Scientist: A lone tyrosine sits among methionines and arginines at this site on bacterial translation initiation factor IF-3.

The target is MRPMGNQQTRNPAQDGPRINDRIKATEVRLISDTGEQVGVLPIREALMRAEELGLDLVEVSPDAKPPVCRLIDYGKFKYQQSKKAQEAKKKQVVIEVKEINLTPNTDKHDIETKQNHIKRWIAEKARVRVGVKFRGREMSHIDLGYKALQELMTGLEEIVVQESTPRMEGRRLVVTLLPKSEKV

The starting minibinder is SEEEDDVISRAFKVAPALALAQMRLEQRRAEEGPSGLIDGMLAEIASLKEQLAAAVVALEDEEDPAGKQRIIAYIRRLRAYIRERLRYMRSQ

Predicted starting complex, target first:
């Protein structure tokens, strides 16, 4: 019986399973600490077995008839379950593509600002699509666009690799930057 | 228009080839010393770059559809000529 106003919930996904004295059933199907099915026992006897082994009685299938319970160290189980979920999230890789735009005449300060953005995004394992946009008049000075890209790349060589050589796409000179394969 | 955007896009694809040709000829001049042939080809590249850029600007500024078609046709011919000239310059 809880003494506070906080509602005791029956949703195992949110509050975790019932354990020990929180189990309401009068009989349970017991699974031992080794995974062996012991059988159907009165709750009092199941609790005694848990106490004798220094383990928790955990109601793992509350909807079963009778409910299924296991003898486990619940603190250790929760830690391992949380660790497995954390490791599964690490294996989920979402590749983001960020965009940076320059002109052939982008000044040094703006280039430095864009370099800092690239460093942050590359550290987050994003890809960076860089485009130099030309006006019609600037077509005679395509070399300035390549120079702007080269200046942007200064100081980034150790953390990025170009996916391919820069290419013209419409009025833009475009290249995609990838995180360099790190040793990690 | 889609045709206008396509011809401009194709013009921009030729511009890197002109820049590369210029860079290679400048490197040859630095290594081999002055050459009337190399200087002539560099002047031609500069002129072709200007002609291509001017044609694209003229296309963007033109409001008359018949005028746009004439400029589009000119840009297509200029691109073809540039390809021929670049092939020649590579053979020298």
């Amino acid at each position: 019986m809880r003494p506070m106003g906080n509602q005791q919930t029956r949703n195992p996904a949110q509050d975790g399973p019932r354990i020990n004295d929180r189990i309401k059933a009068t009989e349970v199907r017991l699974i031992s600490d080794t995974g062996e099915q012991v059988g159907v026992l009165p709750i009092r006897e199941a609790l005694m077995r848990a106490e004798e082994l220094g383990l928790d009685l955990v109601e793992v299938s509350p909807d079963a008839k009778p409910p299924v319970c296991r003898l486990i160290d619940y603190g250790k189980f929760k830690y391992q379950q949380s660790k497995k979920a954390q490791e599964a999230k690490k294996k989920q890789v979402v590749i983001e593509v960020k965009e940076i735009n320059l002109t052939p005449n982008t000044d040094k300060h703006d280039i430095e600002t864009k370099q800092n953005h690239i460093k942050r995004w590359i550290a987050e394992k994003a890809r960076v699509r860089v485009g130099v946009k030309f006006r019609g008049r600037e077509m005679s000075h395509i070399d300035l666009g390549y120079k702007a890209l080269q200046e942007l790349m200064t100081g980034l060589e150790e953390i990025v690799v170009q996916e391919s050589t820069p290419r013209m796409e419409g009025r833009r000179l475009v290249v995609t930057l990838l995180p360099k394969s790190e040793k990690v | 228009s889609e045709e206008e955007d396509d011809v401009i896009s194709r013009a921009f694809k030729v511009a890197p080839a002109l820049a590369l040709a210029q860079m290679r000829l400048e490197q040859r001049r630095a290594e081999e010393g002055p050459s009337g042939l190399i200087d002539g080809m560099l002047a031609e590249i500069a002129s072709l770059k200007e002609q291509l850029a001017a044609a694209v600007v003229a296309l963007e500024d033109e409001e008359d559809p018949a005028g746009k078609q004439r400029i589009i046709a000119y840009i297509r011919r200029l691109r073809a000529y540039i390809r021929e000239r670049l092939r020649y310059m590579r053979s020298q």

Colleague: Every structure and outcome here reflects a model's prediction, not an experiment.

Scientist: Binder A19, on helix 1, has no assignable contacts because the starting design isn't placed reliably. Does A19L damage binding?

Colleague: It doesn't; predicted binding improves greatly, making this our template for further mutations. L19 rests against target I142, D143 and Y146, probably covering nonpolar surface beyond alanine's reach.

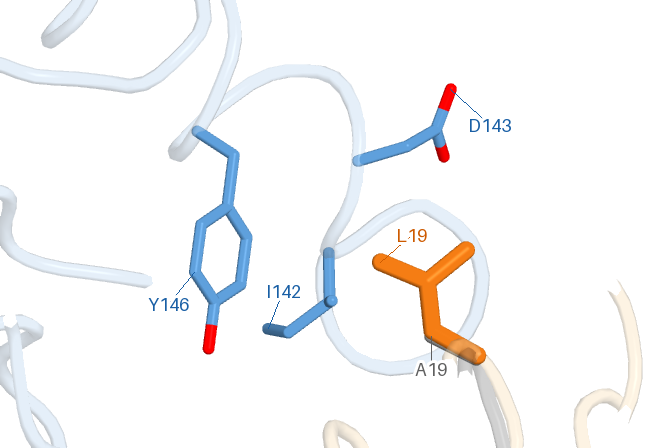
A19L, old side chain gray and new orange, with target I142, D143 and Y146 in blue. Each close-up shows one of several predicted models, with close polar atoms joined by dashes; the discussion ignores those that don't recur across predictions.

Scientist: On helix 2, G40 has no consistent partner and K49 meets target S140. Does G40R/K49R help or hurt?

Colleague: It hurts in the model. R40 finds no partner, while R49 hydrogen-bonds to S140's backbone and forms a salt bridge with target D143. Those gains don't explain the decline.

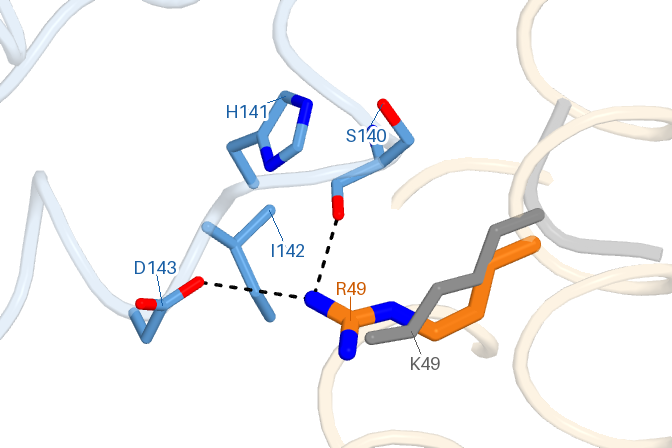
K49R beside target S140 and D143.

Scientist: Helix 1's L20 touches target E52, and K49 still meets S140. True or false: L20M/K49R binds less well than the template.

Colleague: True, as predicted. M20 shifts to target E51, and R49 makes the same bonds again. K49R is the common suspect, but neither mutant isolates it.

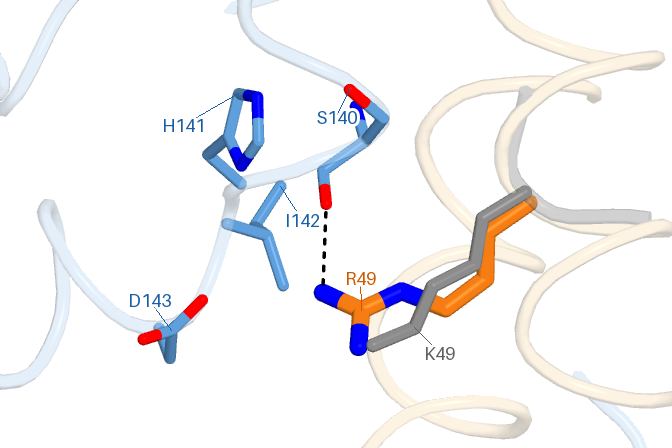
K49R with target S140 through D143.

Scientist: A11 meets target M139, A53 grazes that region, and V57 contacts target G136 and R137. Which way does binding move with A11T/A53F/V57W?

Colleague: Downward, in a different predicted pose. T11 loses steady contact, while F53 and W57 settle around target Y79. The bulky rings may not fit helix 2's previous seat.

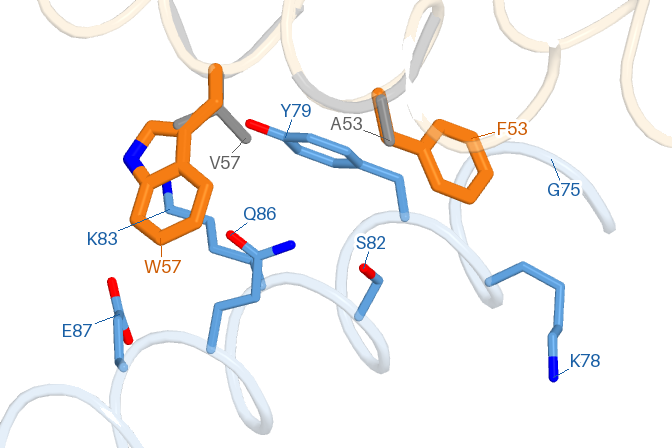
A53F/V57W with target K78, Y79, S82 and K83.

Scientist: On helix 1, A15 touches target I142 and P16 touches target M168. Predict how A15N/P16F shifts affinity.

Colleague: Upward; affinity likely rises, and this becomes the template. N15 adds target M139, while F16 reaches target E51, Y146, M168 and L173. Binder D5 and R10 gain salt bridges, though K49 and V57 lose contacts. Replacing proline plausibly steadies the helix while adding hydrophobic packing.

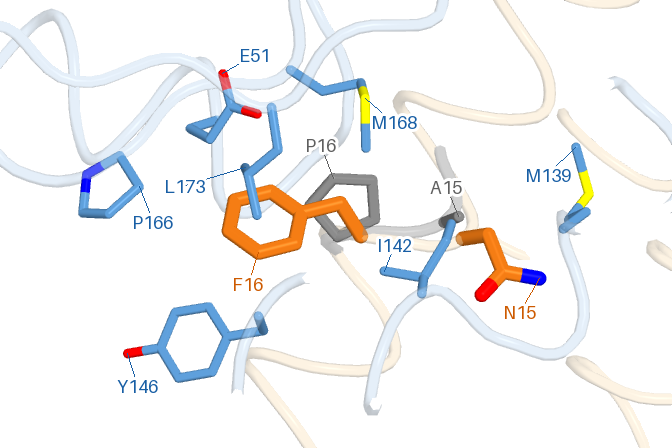
A15N/P16F with target M139, I142, Y146, M168 and L173.

Scientist: Helix 1's R10 pairs with target D56 and D73 and bonds to Y74's backbone. Weaker or stronger with R10Q?

Colleague: Neither; predicted binding is similar, and the template stays. Q10 only brushes that area, suggesting those salt bridges contribute little.

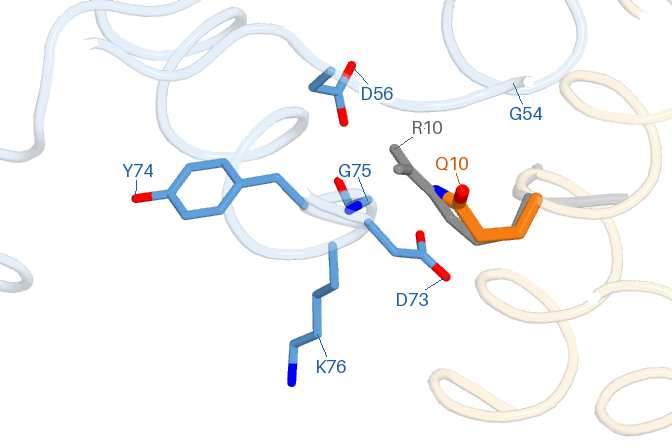
R10Q near target D56, D73 and Y74.

Scientist: L86, on helix 3, lies against target L53. Does L86E damage binding?

Colleague: It does; modelled binding suffers badly, with no reliable placement. A charge here may disrupt nonpolar packing, either against the target or within the binder.

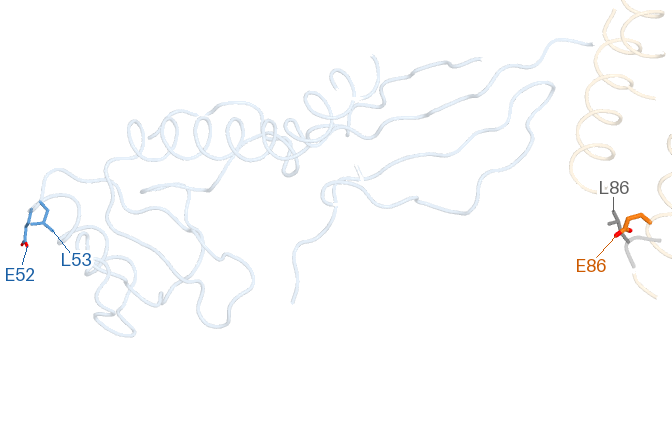
L86E beside target E52 and L53.

Scientist: On helix 1, D5 pairs with target R171, and F12 nestles among target F134, G136, M139, I142, M168 and R171. Does D5N/F12K help or hurt?

Colleague: It hurts predicted binding severely, leaving the pose uncertain. Lysine probably suits that largely hydrophobic patch poorly, though D5N also removes a favorable charge.

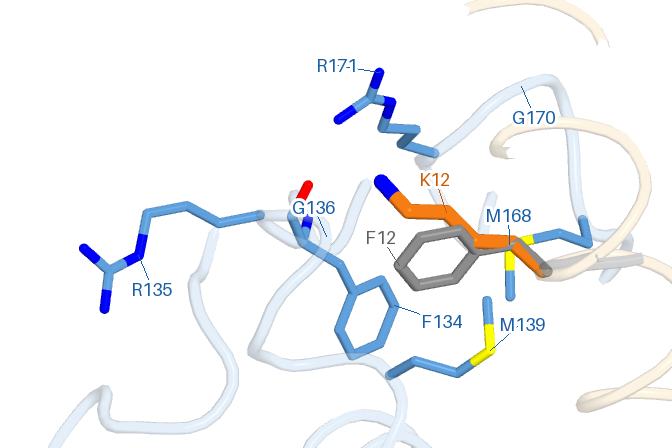
F12K overlaid on the earlier pose, with target F134, M139, M168 and R171.

Scientist: E2 has no lasting contact, and N15 meets target M139 and I142. True or false: E2Y/N15Y binds less well than the template.

Colleague: False; it is predicted to bind about as well, so the template stays. Y2 remains free. Y15 adds target S140 and a hydrogen bond to target D143, which also pairs with binder K49. Extra contacts here apparently buy little.

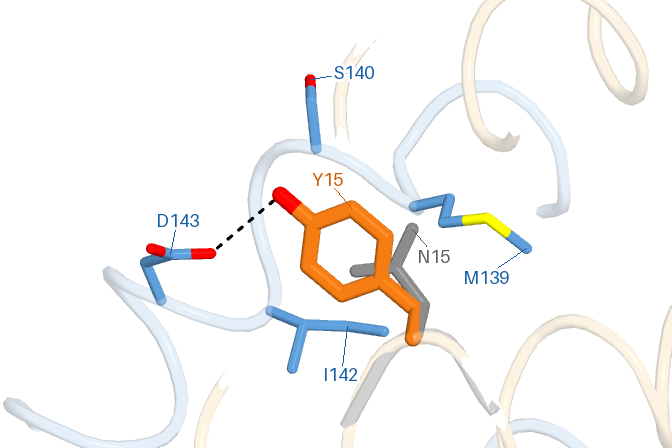
N15Y with target M139, S140, I142 and D143.

Scientist: Helix 2's V56 sits against target G136 and M139. Which way does binding move with V56T?

Colleague: Sharply downward in the prediction, even though binder K13 loses a like-charge neighbor, target R167. T56 merely grazes target A85. Threonine nearly matches valine's shape, so burying its hydroxyl is the likely problem.

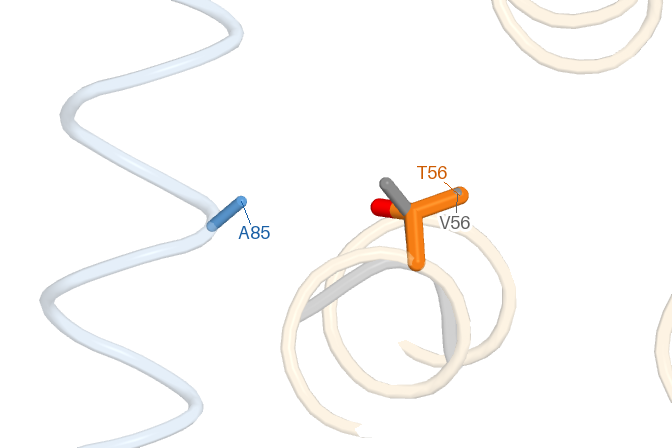
V56T with target A85.

Scientist: D6 skims target G75, while helix 2's E60 touches target G136 and pairs with R171. Predict how D6Y/E60P shifts affinity.

Colleague: Downward; affinity likely drops steeply. Y6 engages target Y74, G75, K76 and Y79, but P60 disengages, and binder K13, L52 and A53 lose contacts. Proline removes the charge and may distort the helix, although D6Y could share the blame.

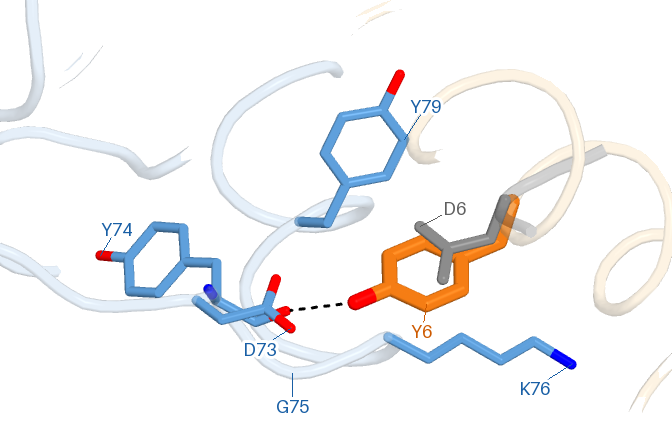
D6Y with target Y74, G75, K76 and Y79.

Scientist: E2 is still unpartnered, and F12 occupies the patch around target F134. Weaker or stronger with E2P/F12K?

Colleague: Far weaker by prediction, with no dependable pose. Both mutants carrying F12K fare alike, which points toward the lost ring without isolating it.

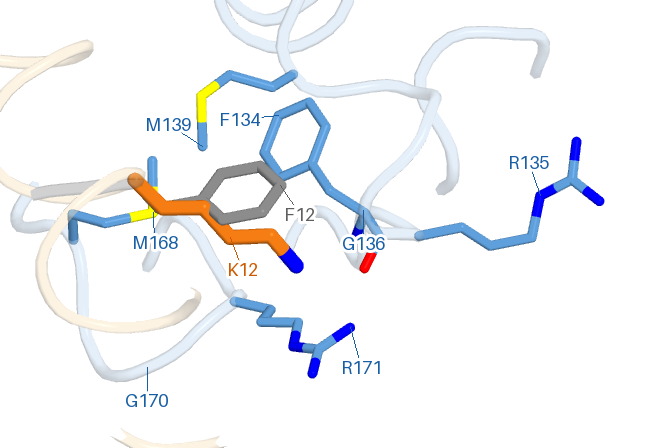
F12K overlaid on the earlier pose, near target F134, G136 and M168.

Scientist: Along helix 1, S9 touches target G170, N15 meets target M139 and I142, and R24 pairs with target E52. Does S9D/N15E/R24Q damage binding?

Colleague: It doesn't; computed binding improves, giving a new template. D9 keeps G170 and adds a salt bridge to target R171, while E15 keeps its neighbors. Q24 lets go, and binder R10 and K13 lose salt bridges. Added negative charge may suit the site's arginines, but no single mutation can claim the gain.

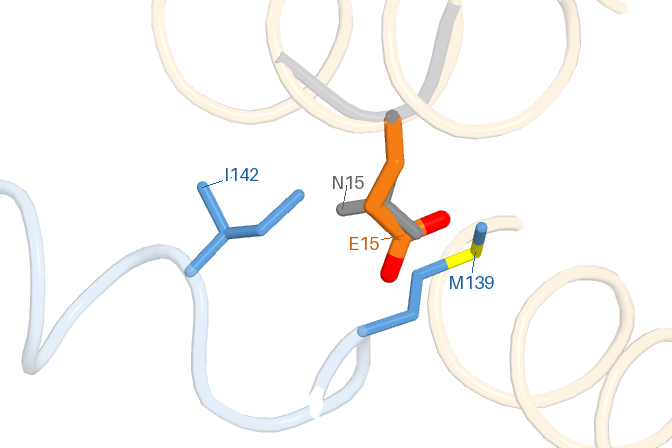
N15E beside target M139 and I142.

Scientist: Binder F16 lies against target Y146, M168 and L173. Does F16N help or hurt?

Colleague: It hurts greatly in the model. N16 hydrogen-bonds to Y146 and retains M168 but misses L173, while binder M23 and A53 lose contacts. A hydrogen bond seemingly cannot replace the ring's broad nonpolar surface.

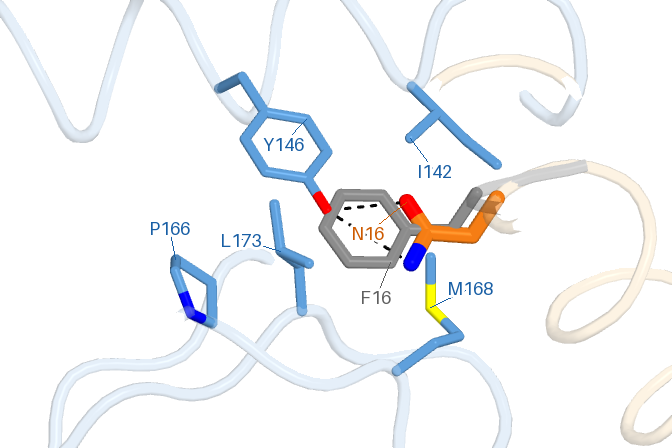
F16N with target Y146, M168 and L173.

Scientist: K13 brushes target M168, V56 meets target G136 and M139, and E60 engages target G136, R137 and R171. True or false: K13L/V56L/E60L binds less well than the template.

Colleague: True; predicted binding is far poorer, with no trustworthy placement. Leucine may crowd position 56 and cannot reproduce E60's polar bonds, but the effects aren't separable.

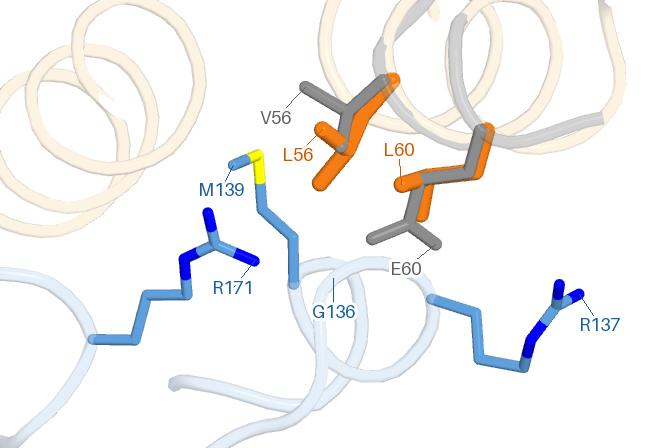
V56L/E60L overlaid on the earlier pose, with target G136, R137, M139 and R171.

Scientist: Binder F16 and L19 share target Y146 and reach target M168 and I142, respectively. Which way does binding move with F16A/L19A?

Colleague: Far downward, the model predicts. A16 keeps only M168, and A19 only Y146. Methyl groups probably leave too much of this surface uncovered.

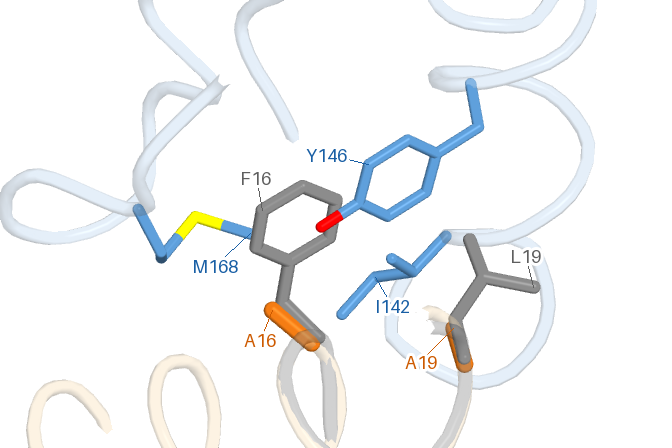
F16A/L19A with target I142, Y146 and M168.

Scientist: Which design comes out best overall?

Colleague: The template carrying S9D/A15E/P16F/A19L/R24Q, with a confidently modelled interface and far better predicted binding than the start.

Its sequence is SEEEDDVIDRAFKVEFALLLAQMQLEQRRAEEGPSGLIDGMLAEIASLKEQLAAAVVALEDEEDPAGKQRIIAYIRRLRAYIRERLRYMRSQ

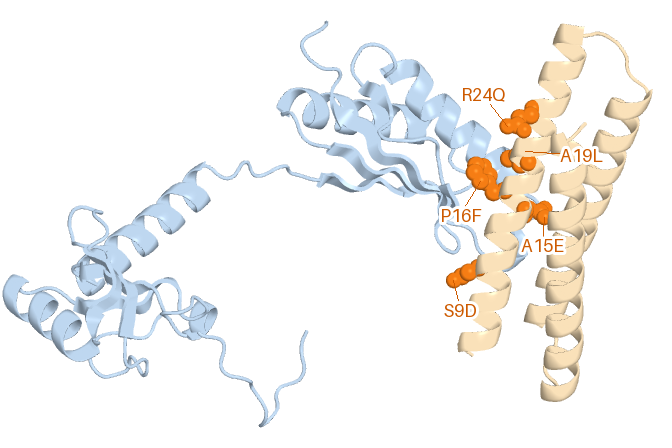
The final complex, target pale blue and binder pale orange, with side chains that differ from the start as orange spheres.

Scientist: So what does this target want from a binder?

Colleague: The predictions favor large hydrophobic side chains along helix 1: F12, F16 and L19, covering target F134, M139, I142, Y146, M168 and L173. On helix 2, they favor compact, nonpolar V56 against target G136 and M139. Acids border this core, with binder D5, D9 and E60 pairing with target R171, and binder D61 with target R137. Binder positions 10 and 15 appear more tolerant.

The predictions argue against polar replacements at binder 12, 16, 56 and 86, and against shrinking 16 and 19 together. More tentatively, since these mutations come in combinations, avoid arginine at 49, bulky rings at 53 and 57, and losing the acid at 60.